User: The target is a DUF1905 domain-containing protein from the Patescibacteria group.

Target sequence: MKVFAIHGKVWKYEGPAGWYFVYVDKKISEKLREEKSAKRVAWGYIQIRAKVGKTSWDTTVFPTKEGPYLLAIKASVRKKEGIDEGDTVRVACTLL

Starting antibody Fv: VH: QVQLVQSGGGVVQPRRSLRLSCAASGFTFSDYDMHWVRQAPGKGLEWVAVISSDGDNKYYADSVKGRFTVSRDNSKNTLYLQMNSLRAEDTSVYYCAREAPPSNKLGIPTNQLDTWGQGTLVTVSS VL: QPVLTQPPSASGSPGQRVTISCSGSSSNLEDEAVNWYQQLPGTAPKLLIYSNNKRPSGVPDRFSGSKSGTSASLAISGLQSEDEAVYYCAARDGEFSPSLVFGGGTKLTVL

Folding the sequences together gives this model.
């Protein structure tokens, strides 16, 4: 699996950081956990290129203890694309 | 009572190797991610490496990648830094540090270094 | 790599308030929490402020932190001679990497 899509509602992490997340679907997350071609760094973070609207950036998806991977949508991308908490987004992702 | 006690520093010639040790006490060592941070004489702090609590995941600064290896022995409550191919610019005081555990349910690392060792001087000179 | 910029020095008299700034790019400070470390002369650093504005147990409430956008600030009120130290801001370097970036440090002199 070289490409996958994220469809989900953006939610704001309650901690001190300014993180806005979207979940990777459970079935996609299960496949990502087993994907041998994925470049894994740190604590099992998978390196990807993400694209939402007209904006692309290199980032990671990271596993949670509860199962699904998370994608953070950084502030610069949110500003360019007009993304806020509660919005439903479609993010095209490519394994790097 | 939480304590990190370092050892293994000294003077070493360029291209040689040295291993630093950091002994932990007063807490459950195997529950904590651990870091190395260095400080060149008269300079600021530079992050070097991190290792996960179980030892399975490691990450390095670009300046040391391929030359340094972080490791741990949870049965001995000890953190290590193996430094190979040493250069003059590696001359620093090396600190080990404990990362505060995440309070979030997601398990996201805090990157908060709440306990530091006393520092170990490594001097790389001919 | 992200850079955290601090003034190299600051000074104040006993009893006064001093602030120390930490500036970053939108990619690291806007998205990430800032921590502050105090390094007294000849000693290891000590965590002083975490999560932008929270104090560990044992840190007096005259130390406070704040963050707005790409800038963070450490304030020390009621300045005392034992506050003479180097102060470092730190943050994750972005991209959810576990690596840290430290500011260059601010040497505080108490007059």
């Amino acid at each position: 699996m070289k490409v996958f899509a994220i469809h989900g509602k953006v939610w704001k992490y309650e901690g001190p950081a300014g993180w806005y997340f979207v979940y990777v679907d459970k079935k996609i997350s299960e496949k990502l956990r087993e994907e041998k071609s994925a470049k894994r760094v740190a604590w099992g973070y998978i390196q990807i290129r993400a694209k939402v609207g007209k904006t692309s950036w290199d980032t990671t998806v990271f596993p949670t203890k509860e199962g699904p991977y998370l994608l953070a949508i950084k502030a610069s991308v949110r500003k360019k694309e007009g993304i806020d908490e509660g919005d439903t987004v479609r993010v095209a992702c490519t394994l790097l | 009572q939480v304590q990190l006690v370092q050892s293994g520093g000294g003077v070493v010639q360029p291209r040689r190797s040295l291993r630093l040790s950091c002994a932990a006490s007063g807490f459950t060592f195997s529950d904590y991610d651990m870091h190395w941070v260095r400080q060149a004489p008269g300079k600021g702090l530079e992050w070097v490496a991190v290792i996960s609590s179980d030892g399975d995941n490691k990450y390095y600064a670009d300046s040391v990648k391929g030359r340094f290896t972080v490791s741990r022995d949870n049965s001995k409550n000890t953190l290590y830094l193996q430094m190979n191919s040493l250069r003059a610019e590696d001359t620093s005081v090396y600190y080990c540090a404990r990362e505060a555990p995440p309070s979030n349910k997601l398990g996201i690392p805090t990157n908060q270094l709440d306990t530091w060792g006393q520092g170990t001087l490594v001097t790389v000179s001919s | 790599q992200p850079v955290l910029t601090q003034p190299p020095s600051a000074s104040g008299s006993p009893g006064q308030r001093v602030t120390i700034s930490c500036s970053g790019s939108s990619s690291n400070l806007e998205d990430e929490a800032v921590n502050w470390y105090q390094q007294l002369p000849g000693t290891a650093p000590k965590l002083l402020i975490y999560s932008n504005n929270k104090r560990p147990s044992g840190v007096p409430d005259r130390f406070s932190g704040s963050k707005s956008g790409t800038s963070a600030s450490l304030a020390i009120s009621g300045l005392q001679s034992e506050d003479e130290a180097v102060y470092y801001c730190a943050a994750r370097d972005g991209e959810f990497s576990p690596s840290l970036v430290f500011g260059g440090g601010t040497k505080l002199t108490v007059l």

Reply: All structures and binding outcomes here are predictions from modeled complexes, not measurements.

User: With H: and L: marking the antibody's heavy and light chains, target residues unprefixed, and each chain numbered sequentially, does L:D31->S + L:S51->N give tighter or looser binding?

Reply: Looser, by prediction. L:D31 forms a salt bridge with R78, touches K74 and hydrogen-bonds with G18, W19 and A75. Serine keeps only the backbone bond to W19, while L:N51 touches P16 as before. Losing an acid beside basic residues is the likelier cause.

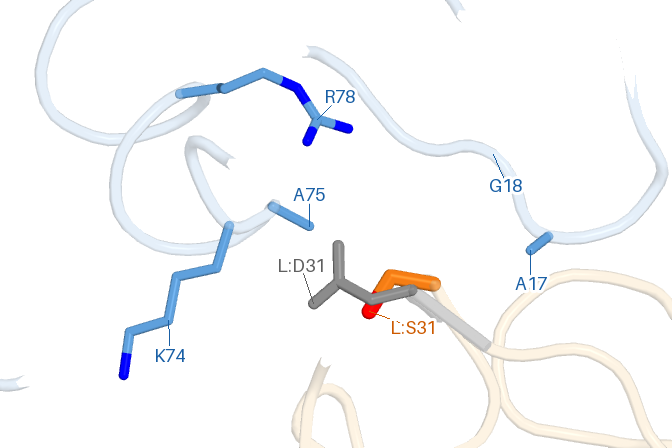
L:D31->S near G18, K74, A75 and R78, with the old side chain gray, the new one orange and target residues blue. In every panel, a dashed line is a polar contact in that particular model; the description keeps to bonds found in a majority of the models.

User: Is H:L106->F + L:E30->W tolerated without loss of affinity?

Reply: No, predicted affinity falls. Phenylalanine adds W11 and T64 to leucine's contacts with Y13 and L70. Tryptophan lies against A75 and K79 but cannot keep glutamate's salt bridge to K79, which may outweigh the added packing.

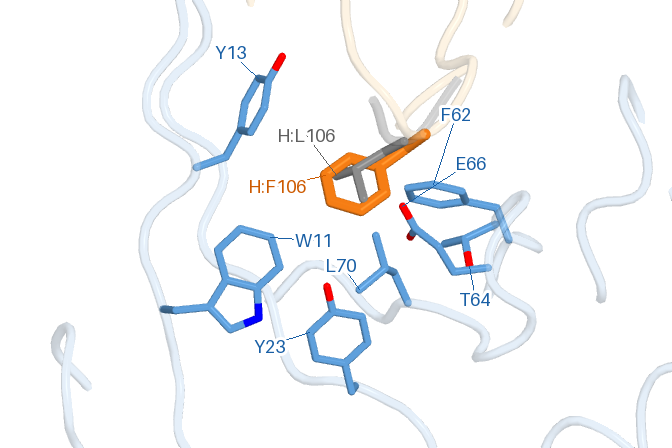
H:L106->F among W11, Y13, T64 and L70.

User: With H:L106->S alone, would the complex be more or less stable?

Reply: Less stable, in the model. Serine still touches Y13 and gains a hydrogen bond to it, but no longer reaches L70. A small polar group seems a poor substitute on this hydrophobic patch.

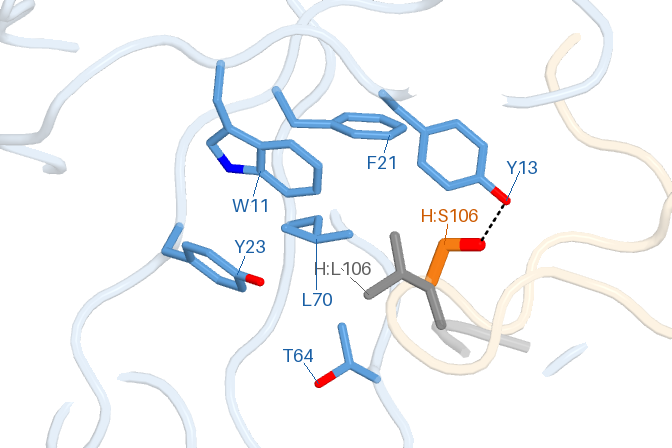
H:L106->S near Y13, F21 and L70.

User: Tighter or looser binding after L:P98->L?

Reply: Tighter, as predicted, making this the running best. Leucine keeps proline's contacts with A42 and W43 and also reaches Y45, which L:F96 releases. H:N57 gains a hydrogen bond to the W43 backbone, and H:K105 a backbone bond to Y13. The longer nonpolar side chain probably fits this aromatic surface better.

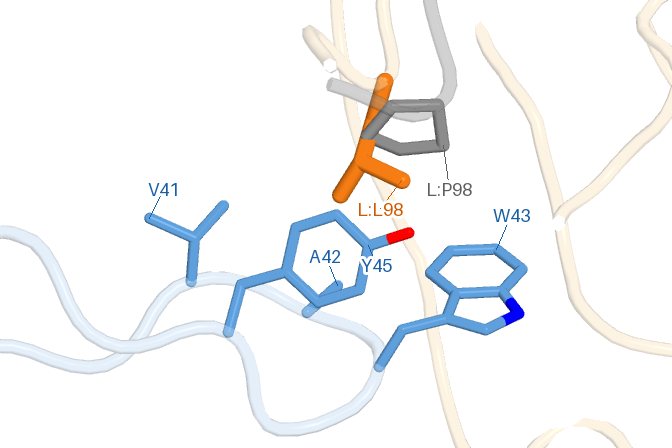
L:P98->L beside A42, W43 and Y45.

User: Does affinity hold up with L:E95->D + L:F96->L?

Reply: Yes, predicted affinity improves, and both substitutions carry forward. Glutamate merely touches K74, whereas aspartate forms a salt bridge with it and contacts T59. Leucine preserves the packing against W19, F21, F62 and A72, so that patch apparently needs no aromatic partner. Nearby, L:E32 gains a hydrogen bond to W19, though L:D31 loses its bridge to R78.

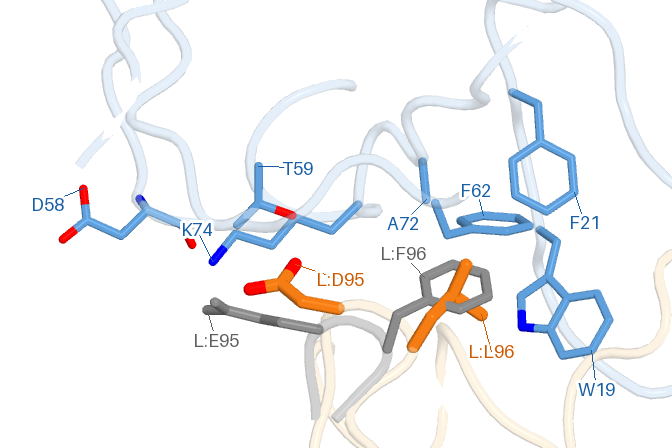
L:E95->D + L:F96->L near W19, F21, T59, F62 and K74.

User: Would H:N57->D + H:S103->E make the complex more or less stable?

Reply: More stable, by prediction, so both join the running best. Aspartate keeps asparagine's packing and backbone hydrogen bond at W43 and adds contact with A42. Neither residue at H:103 steadily touches the target, and these small contact changes do not clearly explain the gain.

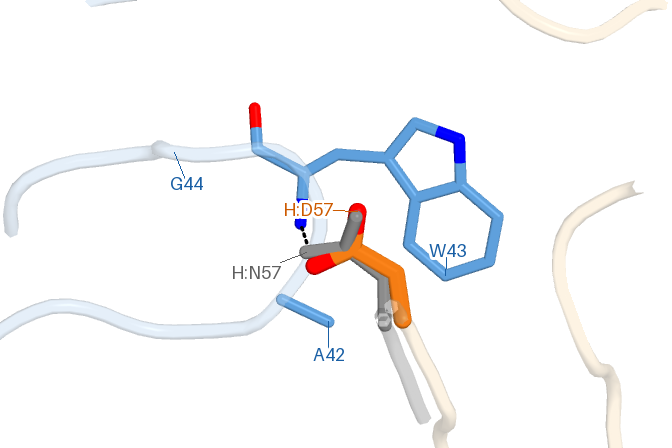
H:N57->D beside A42, W43 and G44.

User: Tighter or looser with H:K105->R + H:G107->I + L:N28->D + L:D93->A?

Reply: Predicted binding is tighter, and all four carry forward. L:N28 has no steady contact, but aspartate forms a salt bridge with K74 and hydrogen-bonds to the A75 backbone and to both backbone and side chain of S76. An acid suits such a basic, donor-rich site. H:I107 adds packing on K65, H:R105 trades a backbone bond to Y13 for glancing contacts, and L:93 stays out of contact. No single substitution can take the credit.

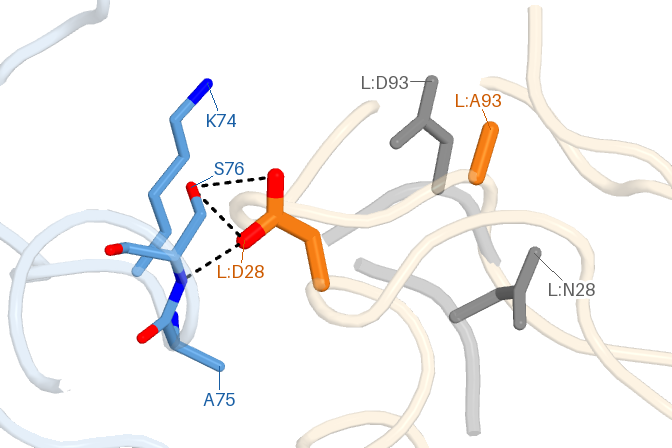
L:N28->D + L:D93->A near K74, A75 and S76, with the old binder laid onto the new pose.

User: Is the reversion L:L98->P tolerated?

Reply: No, predicted affinity drops sharply. Proline retains W43 but loses A42 and Y45, and packing elsewhere with V41, F21 and K74 also disappears. Tested alone in both directions, leucine comes out ahead, probably through its longer reach.

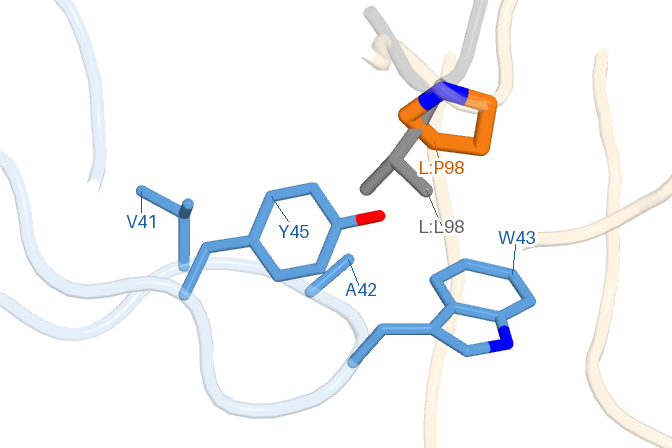
L:L98->P beside A42, W43 and Y45.

User: More or less stable with H:S52->T + H:I107->G + L:D28->N + L:D95->E?

Reply: Much less stable, in the model. Asparagine loses the whole L:D28 network with K74, A75 and S76, while L:E95 keeps T59 but leaves K74. Glycine gives up K65, threonine only grazes W43, and H:D57 loses its hold on W43 too. With so many losses, the cost cannot be apportioned.

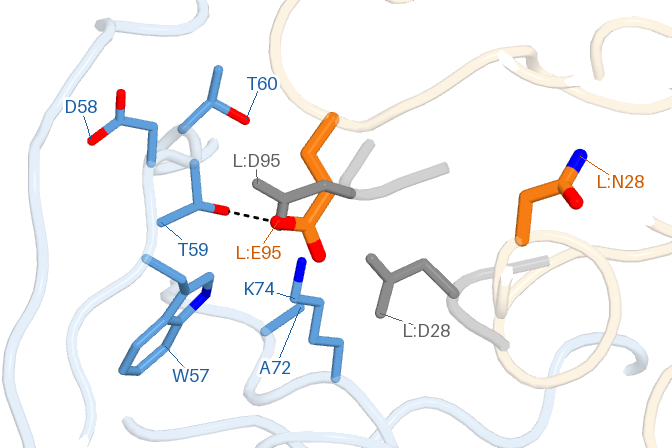
L:D95->E + L:D28->N near T59 and K74, with the old binder laid onto the new pose.

User: Does L:E32->T + L:R92->N tighten or loosen binding?

Reply: It loosens predicted binding greatly. Both original residues rest against W19, and L:E32 also hydrogen-bonds to it. Their shorter replacements hardly reach it, suggesting that long polar side chains help by covering the tryptophan ring.

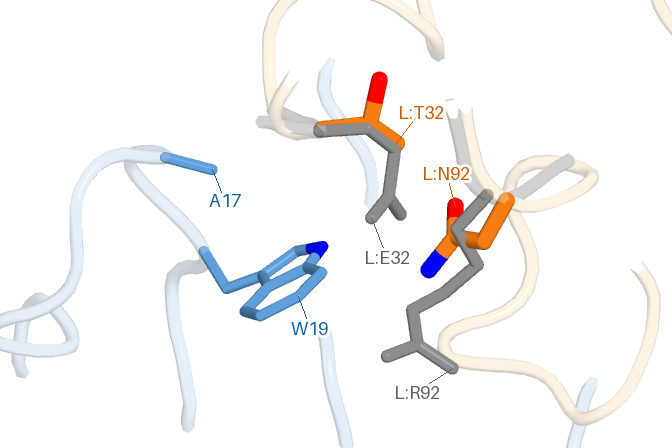
L:E32->T + L:R92->N near A17 and W19.

User: Can the binder take H:V50->A + H:Y59->W without losing affinity?

Reply: No, the predicted loss is large. Alanine drops valine's contact with W43, and tryptophan touches A42 instead of V41. H:D33 picks up W43, but L:R92 leaves W19 and L:L96 loses a backbone bond to Y45. Together the size changes seem to upset the fit.

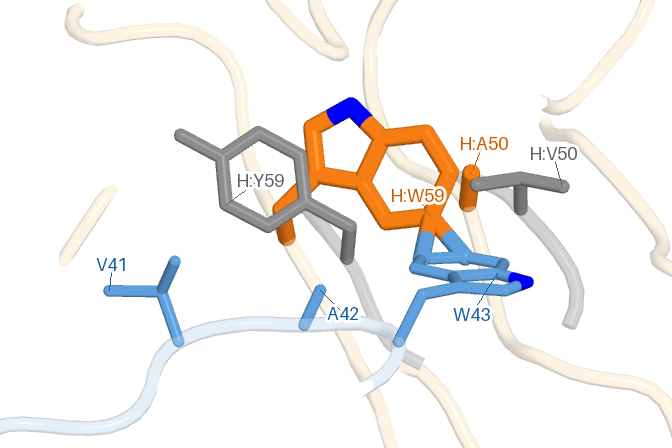
H:V50->A + H:Y59->W near V41, A42 and W43.

User: Would the complex be more or less stable with H:D57->F?

Reply: Far less stable, by prediction. Phenylalanine adds V41 and G44 to the contacts with A42 and W43, but cannot hydrogen-bond to the W43 backbone as aspartate and asparagine can. H:Y59 also loses V41, and L:L96 its bond to Y45. A compact polar group appears to matter more here than extra surface.

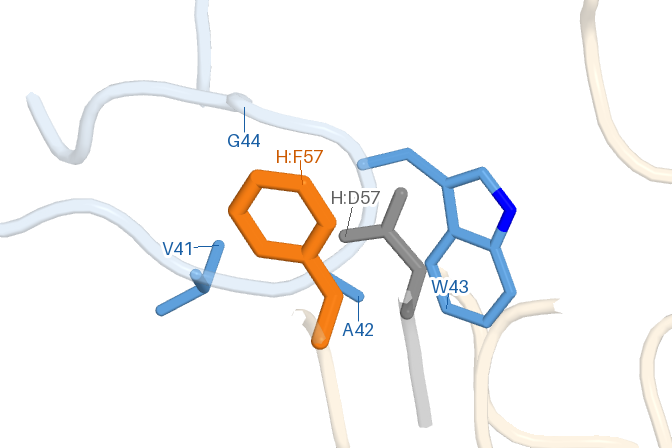
H:D57->F against V41, A42, W43 and G44.

User: Tighter or looser after H:R105->L?

Reply: Neither, really: predicted binding is about the same, and the running best keeps arginine. It only brushes K65 and E66, and leucine only K65, so there seems little to gain or lose.

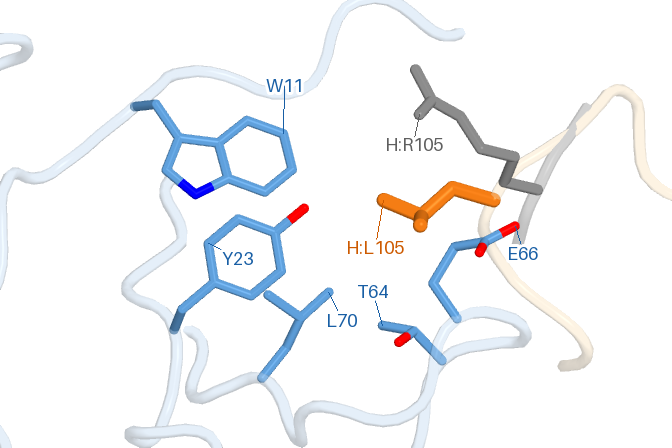
H:R105->L near T64, E66 and L70.

User: Is H:I107->M + L:D28->Y + L:D31->H + L:D95->N tolerated?

Reply: No, predicted affinity is far lower, and the modeled complex is too uncertain to assign new contacts. The trial replaces isoleucine at K65 and removes three acids facing K74 and R78. Lost charge complementarity is a plausible but unconfirmed cause.

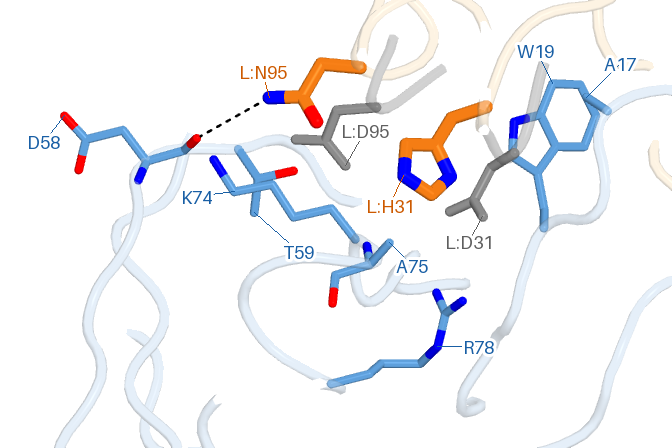
L:D31->H + L:D95->N near W19, T59, K74 and R78, in an uncertain pose.

User: More or less stable with H:D33->L + H:I51->L + H:L106->F + L:E32->Y?

Reply: Much less stable, as modeled, and the pose shifts. H:L33 gains packing on A42 and W43, but H:V50 and H:S52 lose W43, and H:51 loses its faint contact. H:F106 keeps Y13 while trading W19 and F21 for W11, T64 and L70. L:Y32 touches W19 without glutamate's hydrogen bond. The new contacts seem to displace better ones, though no one substitution can be blamed.

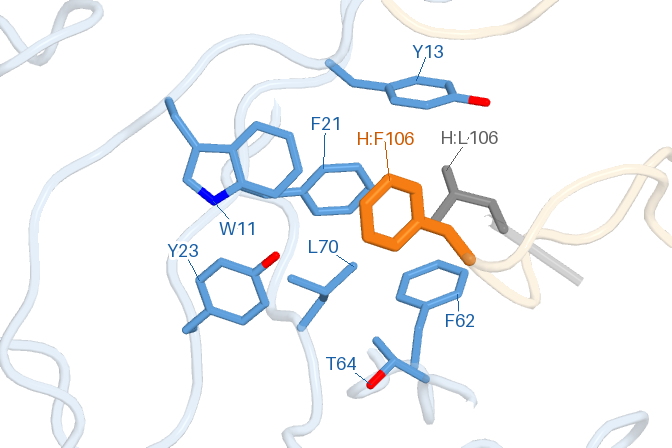
H:L106->F among W11, Y13, F21, T64 and L70.

User: Which design is best overall, and what does this target want?

Reply: The design from the seventh trial, predicted to bind far better than the start, with a confidently modeled interface. It carries H:N57->D + H:S103->E + H:K105->R + H:G107->I + L:N28->D + L:D93->A + L:E95->D + L:F96->L + L:P98->L.

Final sequence: VH: QVQLVQSGGGVVQPRRSLRLSCAASGFTFSDYDMHWVRQAPGKGLEWVAVISSDGDDKYYADSVKGRFTVSRDNSKNTLYLQMNSLRAEDTSVYYCAREAPPENRLIIPTNQLDTWGQGTLVTVSS VL: QPVLTQPPSASGSPGQRVTISCSGSSSDLEDEAVNWYQQLPGTAPKLLIYSNNKRPSGVPDRFSGSKSGTSASLAISGLQSEDEAVYYCAARAGDLSLSLVFGGGTKLTVL

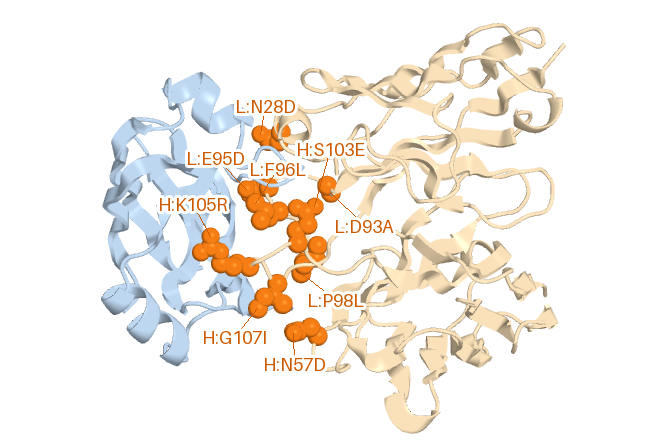
The whole final complex, with the target pale blue, the binder pale orange and side chains that differ from the start as orange spheres.

The predictions favor acids at L:28, L:30, L:31 and L:95, facing basic K74, R78 and K79. They favor aliphatic side chains on the aromatic surface: leucine at L:98 against W43 and Y45, and L:L96, H:L106 and H:I108 around Y13, W19, F21 and F62. W19 also suits the long polar L:E32 and L:R92. Around V41 to W43, they favor keeping H:V50, H:S52 and H:Y59, with a small hydrogen-bond acceptor at H:57. H:105 accepts either arginine or leucine.

The clearest things to avoid, each tested alone, are proline at L:98, phenylalanine at H:57 and serine at H:106. Combined substitutions also argue against removing the light-chain acids, shortening the side chains at W19, or giving up salt bridges and hydrogen bonds for aromatic bulk.